# Changing a minibinder against a Fournierella ABC transporter protein

The binder covers a surface of helices and loops on a putative ABC transport system ATP-binding protein from Fournierella. Aromatic and small residues form one part of this surface, and a leucine among charged side chains marks another.

Target sequence: MCLLHVSAGTEYQDLVRYPEINIRENSMTFITGPSGCGKSTLLRMLNATVLPTAGRIEYKGSPLGGLPVLDYRKQVLLAPQQVYLCEGNVADQFAFFYGARGEECVSRAEMVNALEICRMPLSPEDSCANLSGGERQRVFLSIYLSARPKVLLLDEPTAALDELTAREFLGNLKAACRQRGTTVVCVCHSRSLVDEFADEEIRLEARA

Starting binder, 68 residues: QKMTIREILEKAAEKLKKYFPKFRAKVYINEAKGYAEVMFFDDDGNLVLKFIIYADENDVDVQFAPVD

Co-folded model of the target and the binder:
Amino acid sequence: MCLLHVSAGTEYQDLVRYPEINIRENSMTFITGPSGCGKSTLLRMLNATVLPTAGRIEYKGSPLGGLPVLDYRKQVLLAPQQVYLCEGNVADQFAFFYGARGEECVSRAEMVNALEICRMPLSPEDSCANLSGGERQRVFLSIYLSARPKVLLLDEPTAALDELTAREFLGNLKAACRQRGTTVVCVCHSRSLVDEFADEEIRLEARA
Amino acid sequence: QKMTIREILEKAAEKLKKYFPKFRAKVYINEAKGYAEVMFFDDDGNLVLKFIIYADENDVDVQFAPVD
Repeated sequence: MCLLHVSAGTEYQDLVRYPEINIRENSMTFITGPSGCGKSTLLRMLNATVLPTAGRIEYKGSPLGGLPVLDYRKQVLLAPQQVYLCEGNVADQFAFFYGARGEECVSRAEMVNALEICRMPLSPEDSCANLSGGERQRVFLSIYLSARPKVLLLDEPTAALDELTAREFLGNLKAACRQRGTTVVCVCHSRSLVDEFADEEIRLEARA
Repeated sequence: QKMTIREILEKAAEKLKKYFPKFRAKVYINEAKGYAEVMFFDDDGNLVLKFIIYADENDVDVQFAPVD
């Protein structure tokens, strides 16, 4: 079933133009293509961070422009590459996110499960001081994963990981998201990871 | 007494500033769309962290946004 549809000819600010794109529900779809071809911009449009300047995007058959944007964005989360964590331990990061949304925080057990999926060897009580950028990114991704969104959009989530860790992370993520009914759209430049984990691949072309 | 959409957006932005006190913040609010951006800059003036806020009369959402 097509969950997200981008009509052929959809544009952002004369910078990029997209072919018809269909994102299948309950799948892990990888977006590939040369640098500057609009991969990150596509994720931002799917998340409604930016709007197309021409064309149309539909969610479950309804145009994004006709949806309550607040409700949509709570179910369609975009994990950025660069993150900063607030002061405190890992649990404090979860509390920050849920508090900012006016929601009750998930249980400690749910925090542990999300951290394990993301291959973070930390407990909720461990300090976030001295984490590397990649470790901060994975703590942050654990938070988004704990929210059990309908769609998770990932911009190069393995860039800071060695090959073995990246493979284990994507395997865990794919299994967990399939069980939860979470659709994953991932920008990744590693041919081997795409070949191993993609249910679908969308190849974007270089801009002319 | 209900808060206005602008007051909801401003409250969320102020909460974010408290969580990241070492960065200088700039806030843009579009009350008509129930929308705000909170941008954080380091001492060199580089944009390092950005949030997008949406609010209506009943609810608020805050998410990280990619920095350009």

All structures and binding effects here come from computation rather than experiment. Each variant changes binder residues in the current lead, the best design up to that point.

## p.Asp59Lys

Asp59 on strand 4 touches target Leu70, lies near the like-charged Asp71 and forms a salt bridge with Lys74. What does reversing its charge do?

Result: Predicted affinity decreases. Lys59 finds no steady partner, and binder Asp61 loses its salt bridge to target Arg101. Repulsion from target Lys74 is a likely cause.

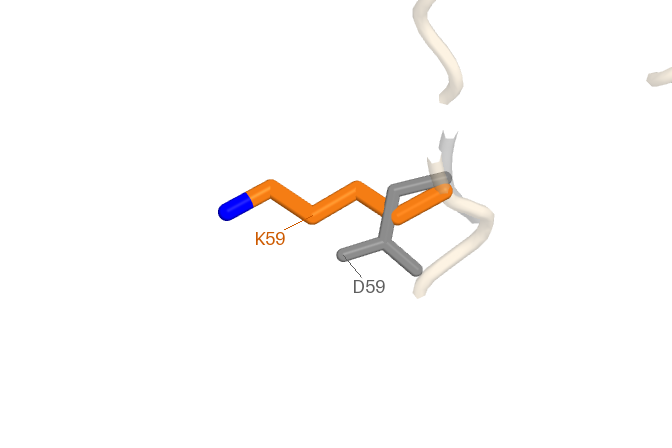
p.Asp59Lys, with the old side chain in gray overlaid on the new in orange; target residues, blue elsewhere, are too distant to appear. Here and below, any dashes link polar atoms that lie close in one sampled model; a bond that most other predictions lack is treated as absent in the text.

## p.Tyr19Phe

Tyr19 on helix 1 rests against target Cys86 and Phe96. What if it loses its hydroxyl?

Result: The change is predicted to be severely damaging. No reliable binding arrangement emerges. The hydroxyl may matter, but the contacts do not explain why.

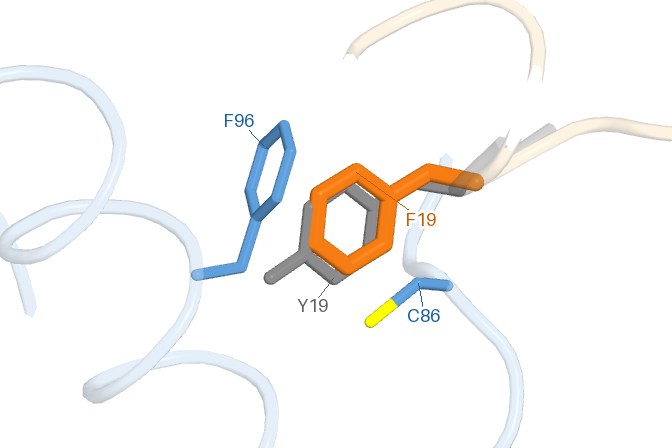
p.Tyr19Phe beside target Cys86 and Phe96.

## p.Asp61Glu and p.Val62Ser

On strand 4, Asp61 touches target Leu70 and Lys74 and pairs with Arg101, while Val62 meets target Ala100. How do a longer acid and a small polar residue fare?

Result: The variant comes out far behind in the prediction, with its placement uncertain. A displaced charge or lost nonpolar packing could be responsible.

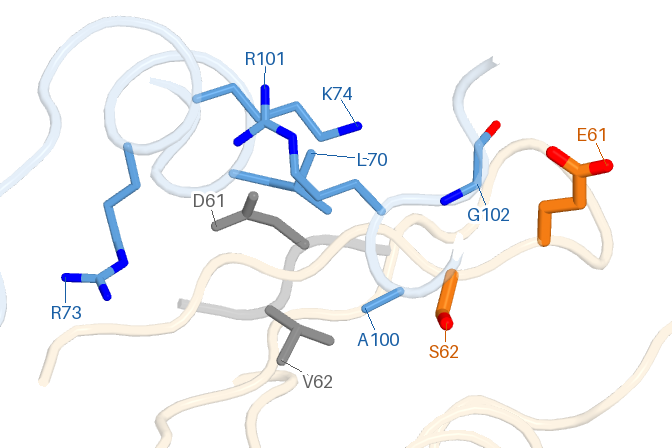
p.Asp61Glu and p.Val62Ser overlaid on the earlier pose, near target Leu70, Lys74, Ala100 and Arg101.

## p.Ile52Leu

Ile52 on strand 3 only grazes target Thr49 and Arg73. Does moving its branch point matter?

Result: The change is predicted to be tolerated, without a gain, and is not kept. Leu52 settles against target Thr49, a contact that apparently adds little.

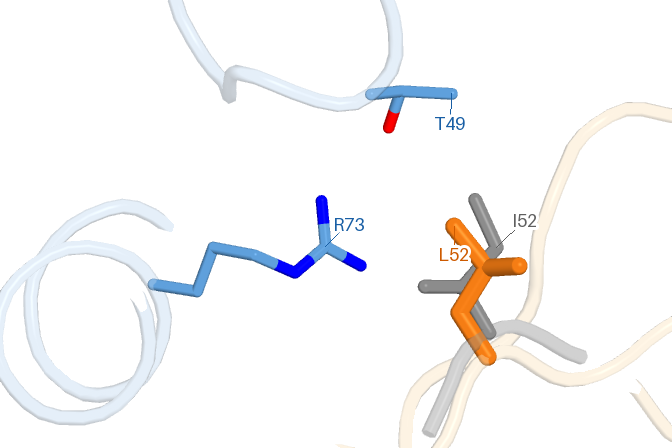
p.Ile52Leu with target Thr49 and Arg73.

## p.Lys15Ile

Lys15 on helix 1 makes slight contact with target Gly99. What does a branched, nonpolar side chain do here?

Result: Predicted affinity increases, and this variant becomes the current lead. Ile15 covers target Gly99 and Ala100, whose small size probably lets a hydrophobic group sit close. Binder Lys22 also gains a salt bridge to target Glu87.

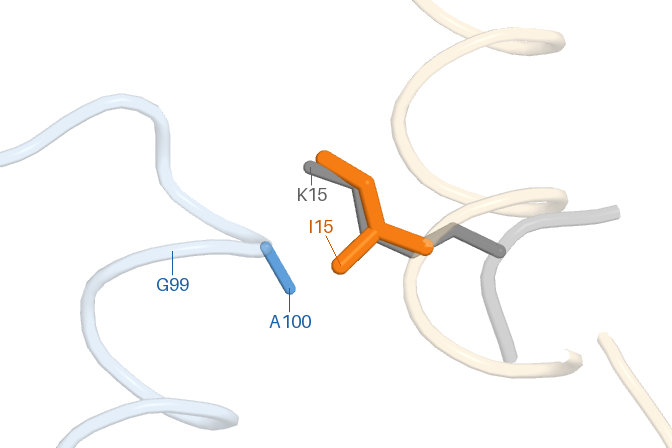
p.Lys15Ile beside target Gly99 and Ala100.

## p.Ala55Asp

Ala55 on strand 3 brushes target Leu70. What happens with an acid in its place?

Result: Predicted affinity decreases sharply, and no dependable complex is modelled. A charge near leucine may be unfavorable, or aspartate may disturb the strand.

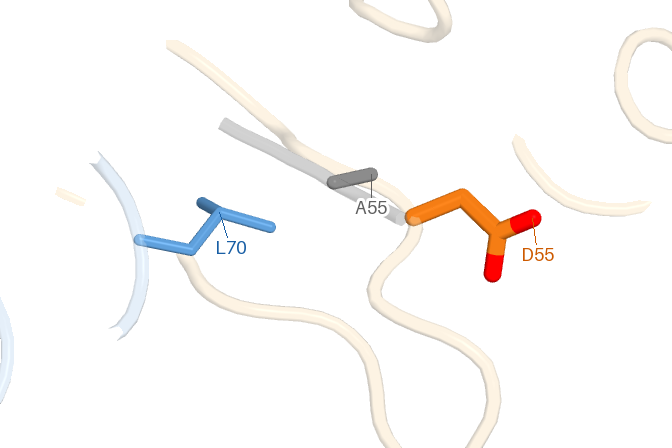
p.Ala55Asp near target Leu70.

## p.Phe23Met

Phe23, in a binder loop, lies against target Tyr84. How does flexible methionine compare?

Result: Predicted affinity is essentially unchanged, so the current lead stays. Met23 touches the same tyrosine, suggesting that this contact does not require a ring.

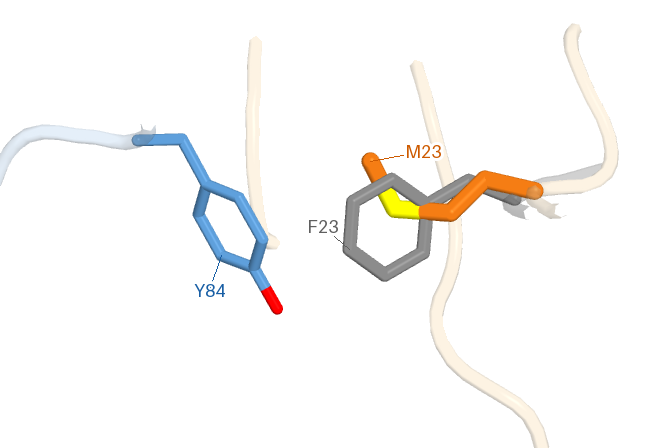
p.Phe23Met with target Tyr84.

## p.Leu16Glu and p.Ile52Val

Leu16 on helix 1 contacts target Phe96 and Ala100, while Ile52 skims target Thr49 and Arg73. What follows from making the first acidic and the second smaller?

Result: The pair is predicted to be highly damaging, leaving the binder without a clear position. Burying a charge against nonpolar residues is a plausible cause, though neither change is tested alone.

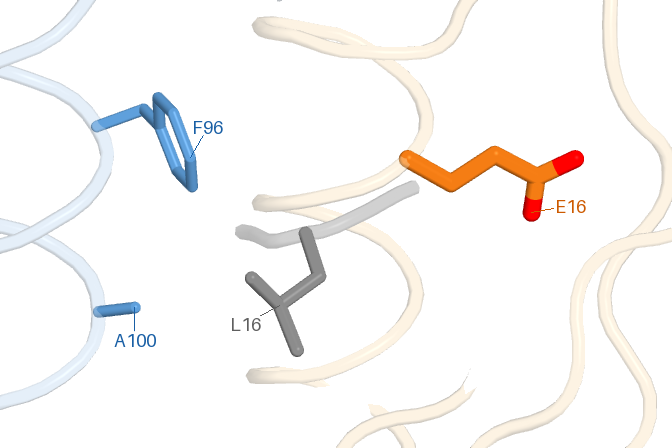
p.Leu16Glu overlaid on the earlier pose, with target Phe96 and Ala100.

## p.Val62Asn and p.Phe64Tyr

Val62 touches target Ala100 and Arg101, and Phe64, in the following loop, meets target Pro80, Phe96 and Phe140. What if both gain polar groups?

Result: Predicted affinity decreases greatly, and the modelled arrangement is unreliable. Either polar group might shed water without finding a hydrogen-bond partner.

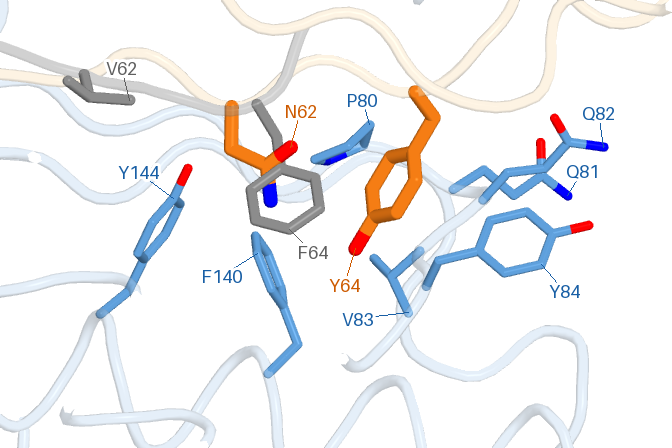
p.Val62Asn and p.Phe64Tyr overlaid on the earlier pose, near target Pro80, Tyr84, Phe140 and Tyr144.

## p.Gln63Asn

Gln63 on strand 4 hydrogen-bonds to target Asn47 and the Arg73 backbone, and lies against Arg73 and Leu77. What does shortening it by one carbon do?

Result: The change is predicted to be advantageous and is carried forward. Asn63 loses those contacts and only grazes target Arg101 and Tyr144. Elsewhere, binder Tyr19 reaches target Ala95 and binder Asp56 reaches target Leu70. The local contacts do not explain the gain; the binder may settle differently overall.

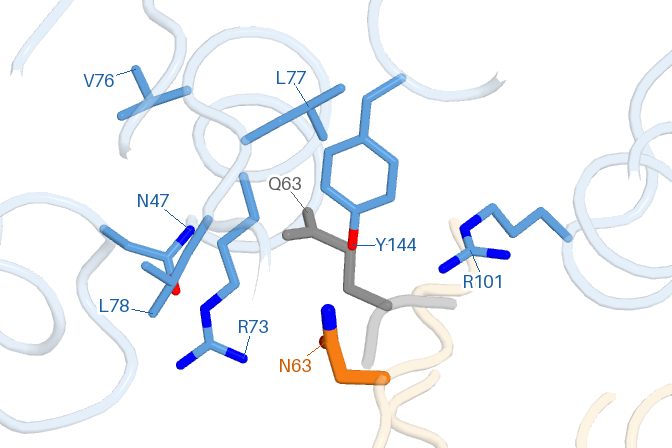
p.Gln63Asn among target Asn47, Arg73, Leu77, Arg101 and Tyr144.

## p.Tyr54Phe

Tyr54 on strand 3 now leans on target Leu70. How does the ring fare without its hydroxyl?

Result: This variant comes out behind in the prediction. Phe54 adds contact with target Arg73, but binder Leu16 and Tyr19 lose target Ala100 and Ala95, respectively. The losses along helix 1 may outweigh the local gain.

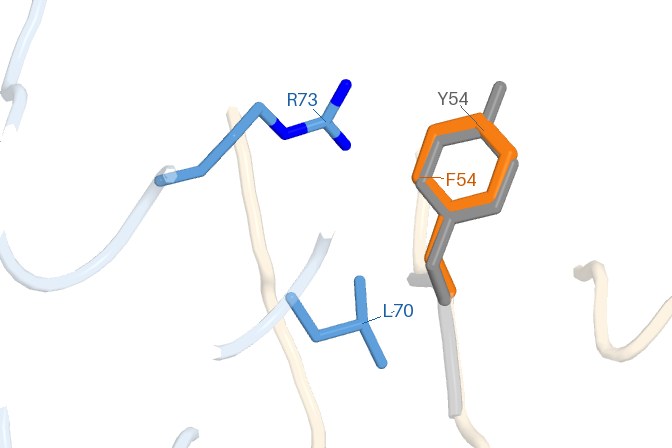
p.Tyr54Phe beside target Leu70 and Arg73.

## p.Ala12Trp and p.Asp61Val

Ala12 on helix 1 scarcely reaches target Ala100, and Asp61 now forms a salt bridge with target Arg73. What do a large ring and a nonpolar branch bring?

Result: Together they are predicted to be strongly damaging, and no convincing complex appears. Tryptophan may crowd the interface, and valine cannot form the salt bridge; the effects cannot be separated.

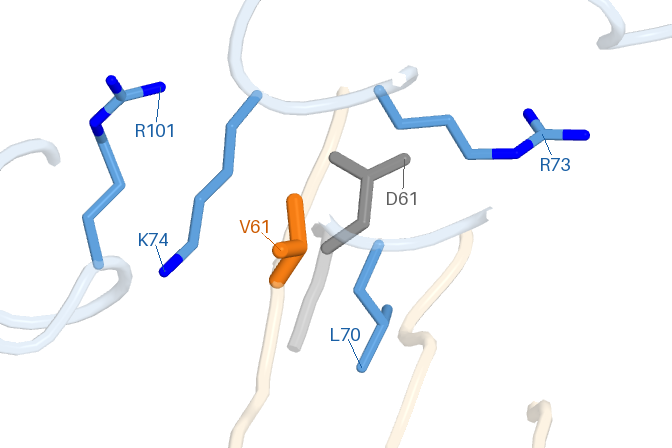
p.Asp61Val with target Leu70, Arg73, Lys74 and Arg101.

## p.Asp59Lys in the current lead

Binder Asp59 still sits by target Leu70 and Asp71 and pairs with Lys74. How does lysine fare alongside p.Lys15Ile and p.Gln63Asn?

Result: Predicted affinity decreases steeply. This time the binder cannot be placed reliably, supporting the inference that target Lys74 favors an acidic partner.

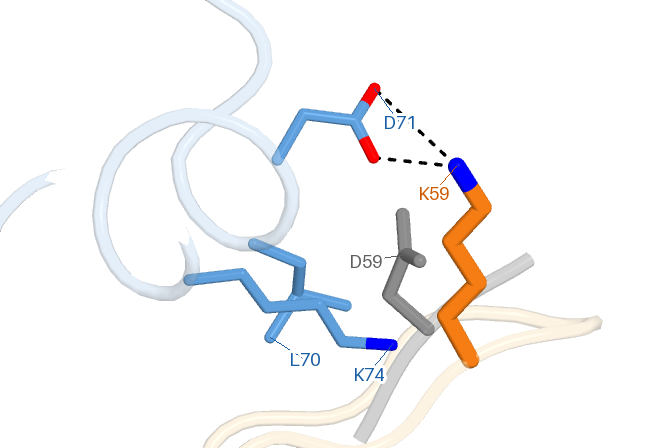
p.Asp59Lys near target Leu70, Asp71 and Lys74.

## p.Tyr54Phe and p.Phe64Met

Tyr54 contacts target Leu70, and Phe64 now contacts target Pro80, Tyr84 and Phe140. What if one loses its hydroxyl and the other its ring?

Result: The pair comes out behind in the prediction. Phe54 adds target Val69 and Arg73, and Met64 trades target Pro80 for Val83. Helix 1 loses contacts with target Gly99 and Ala100, a possible cause. Since p.Tyr54Phe also trails alone, methionine's share is unclear.

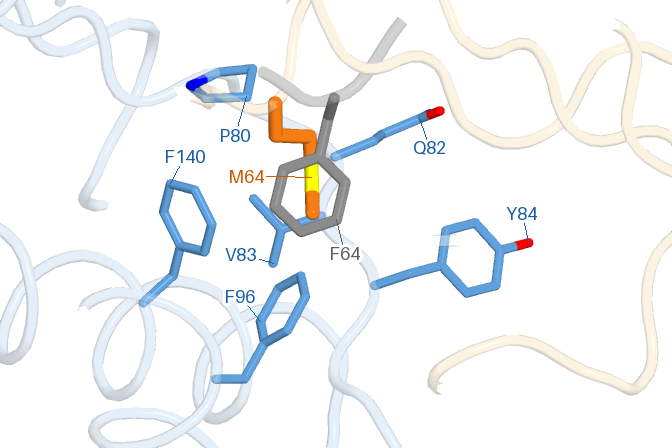
p.Phe64Met among target Pro80, Val83, Tyr84 and Phe140.

## p.Leu49Ala and p.Asp59Lys

Leu49 on strand 3 lies against target Tyr84, while Asp59 pairs with target Lys74. What comes of trimming one and reversing the other's charge?

Result: The combination is predicted to be very damaging, with no trustworthy binding arrangement. The charge reversal alone has a similar effect, so the cost of trimming Leu49 remains unknown.

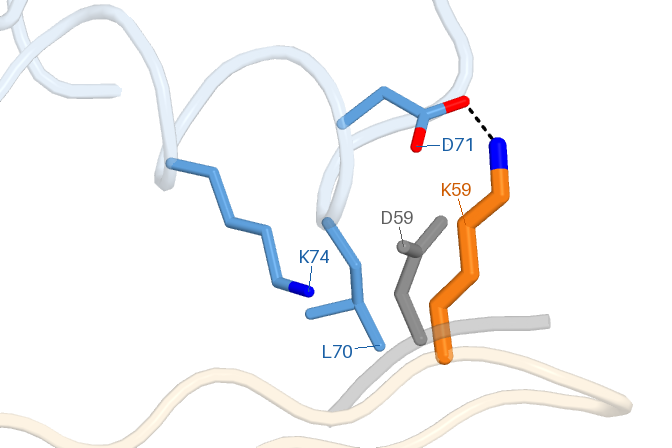
p.Asp59Lys with target Leu70, Asp71 and Lys74.

## p.Phe64Gln

Binder Phe64 sits among target Pro80, Tyr84 and Phe140. How does an amide compare with the ring?

Result: Predicted affinity decreases. Gln64 touches target Val83 and Phe140 and hydrogen-bonds to the Tyr84 backbone, while helix 1 loses contacts with target Gly99 and Ala100. The new bond probably cannot repay the lost nonpolar packing.

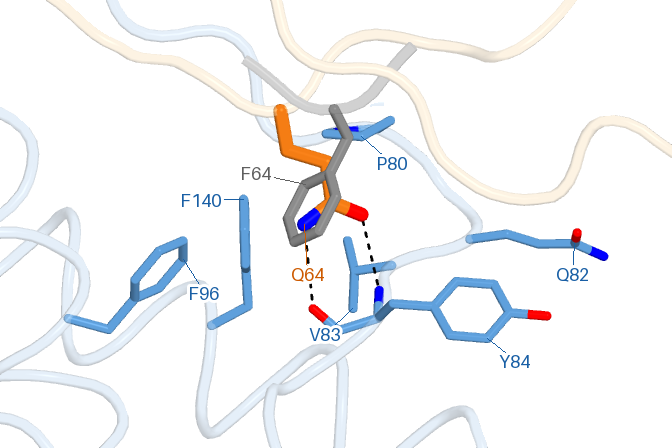
p.Phe64Gln beside target Pro80, Val83, Tyr84 and Phe140.

## p.Phe20Tyr and p.Ala55Ser

Phe20, in the loop after helix 1, contacts target Leu85, Cys86 and Phe96, and Ala55 lightly touches target Leu70. What if each gains a hydroxyl?

Result: The variant comes out far behind in the prediction, and its position on the target is uncertain. Either hydroxyl may be poorly suited to its nonpolar neighbors.

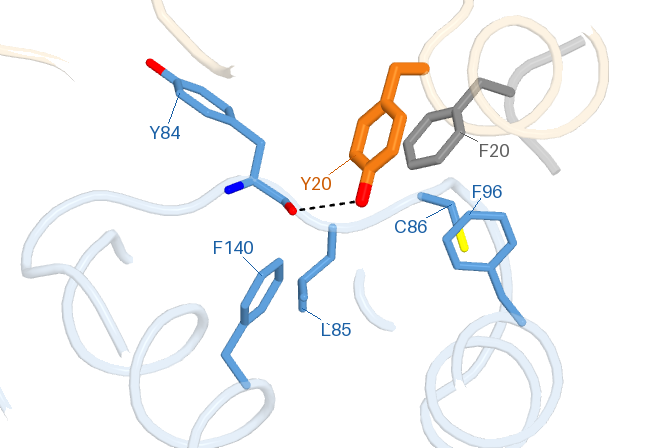
p.Phe20Tyr with target Tyr84, Leu85, Cys86, Phe96 and Phe140.

## p.Leu16Phe and p.Ile52Glu

Leu16 rests on target Phe96 and Ala100, while Ile52 now has no steady target contact. How do an aromatic ring and an acid fare, respectively?

Result: Predicted affinity increases, and both changes are kept. Phe16 retains the same partners, and Glu52 makes no steady contact. Binder Tyr19 gains contact with target Asp92 and a backbone hydrogen bond to target Glu87. The larger ring may fit better against target Phe96, but neither change can be credited alone.

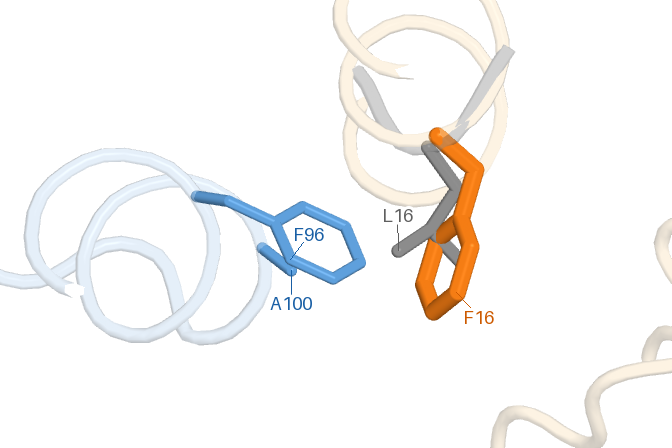
p.Leu16Phe beside target Phe96 and Ala100.

## The final design

The best design carries p.Lys15Ile, p.Leu16Phe, p.Ile52Glu and p.Gln63Asn. It comes out far ahead of the start in the prediction, with a confidently modelled interface.

Final sequence: QKMTIREILEKAAEIFKKYFPKFRAKVYINEAKGYAEVMFFDDDGNLVLKFEIYADENDVDVNFAPVD

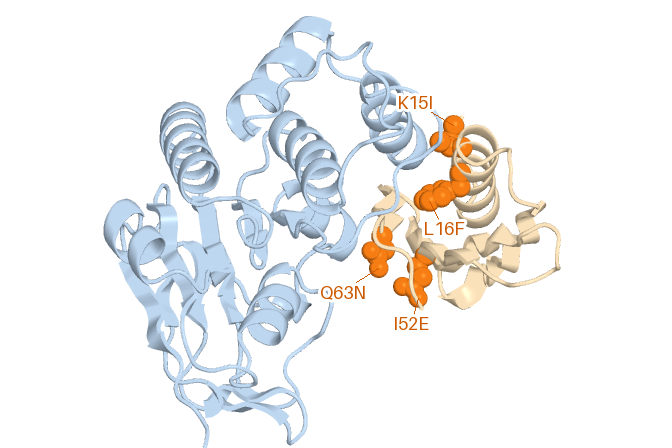
The final complex, with the target pale blue, the binder pale orange and the changed side chains as orange spheres.

## What does this target want from a binder?

The predictions favor nonpolar coverage of target Phe96, Gly99 and Ala100 and their neighbors. The binder supplies this through branched Ile15 and Val62 and aromatic Phe16, Tyr19, Phe20 and Phe64. Tyrosine is preferred to phenylalanine at binder positions 19 and 54, and asparagine to glutamine at 63. Around target Leu70, the predictions favor aspartates at binder positions 59 and 61, paired with target Lys74 and Arg73. Binder positions 23 and 52 appear more permissive.

The predictions argue against lysine at binder position 59, aspartate at 55 and glutamine at 64. Added polarity at 16, 20 and 62 also looks unfavorable, although that evidence comes only from paired changes. A new local contact is no guarantee of higher predicted affinity, particularly when helix 1 loses packing against target Ala100.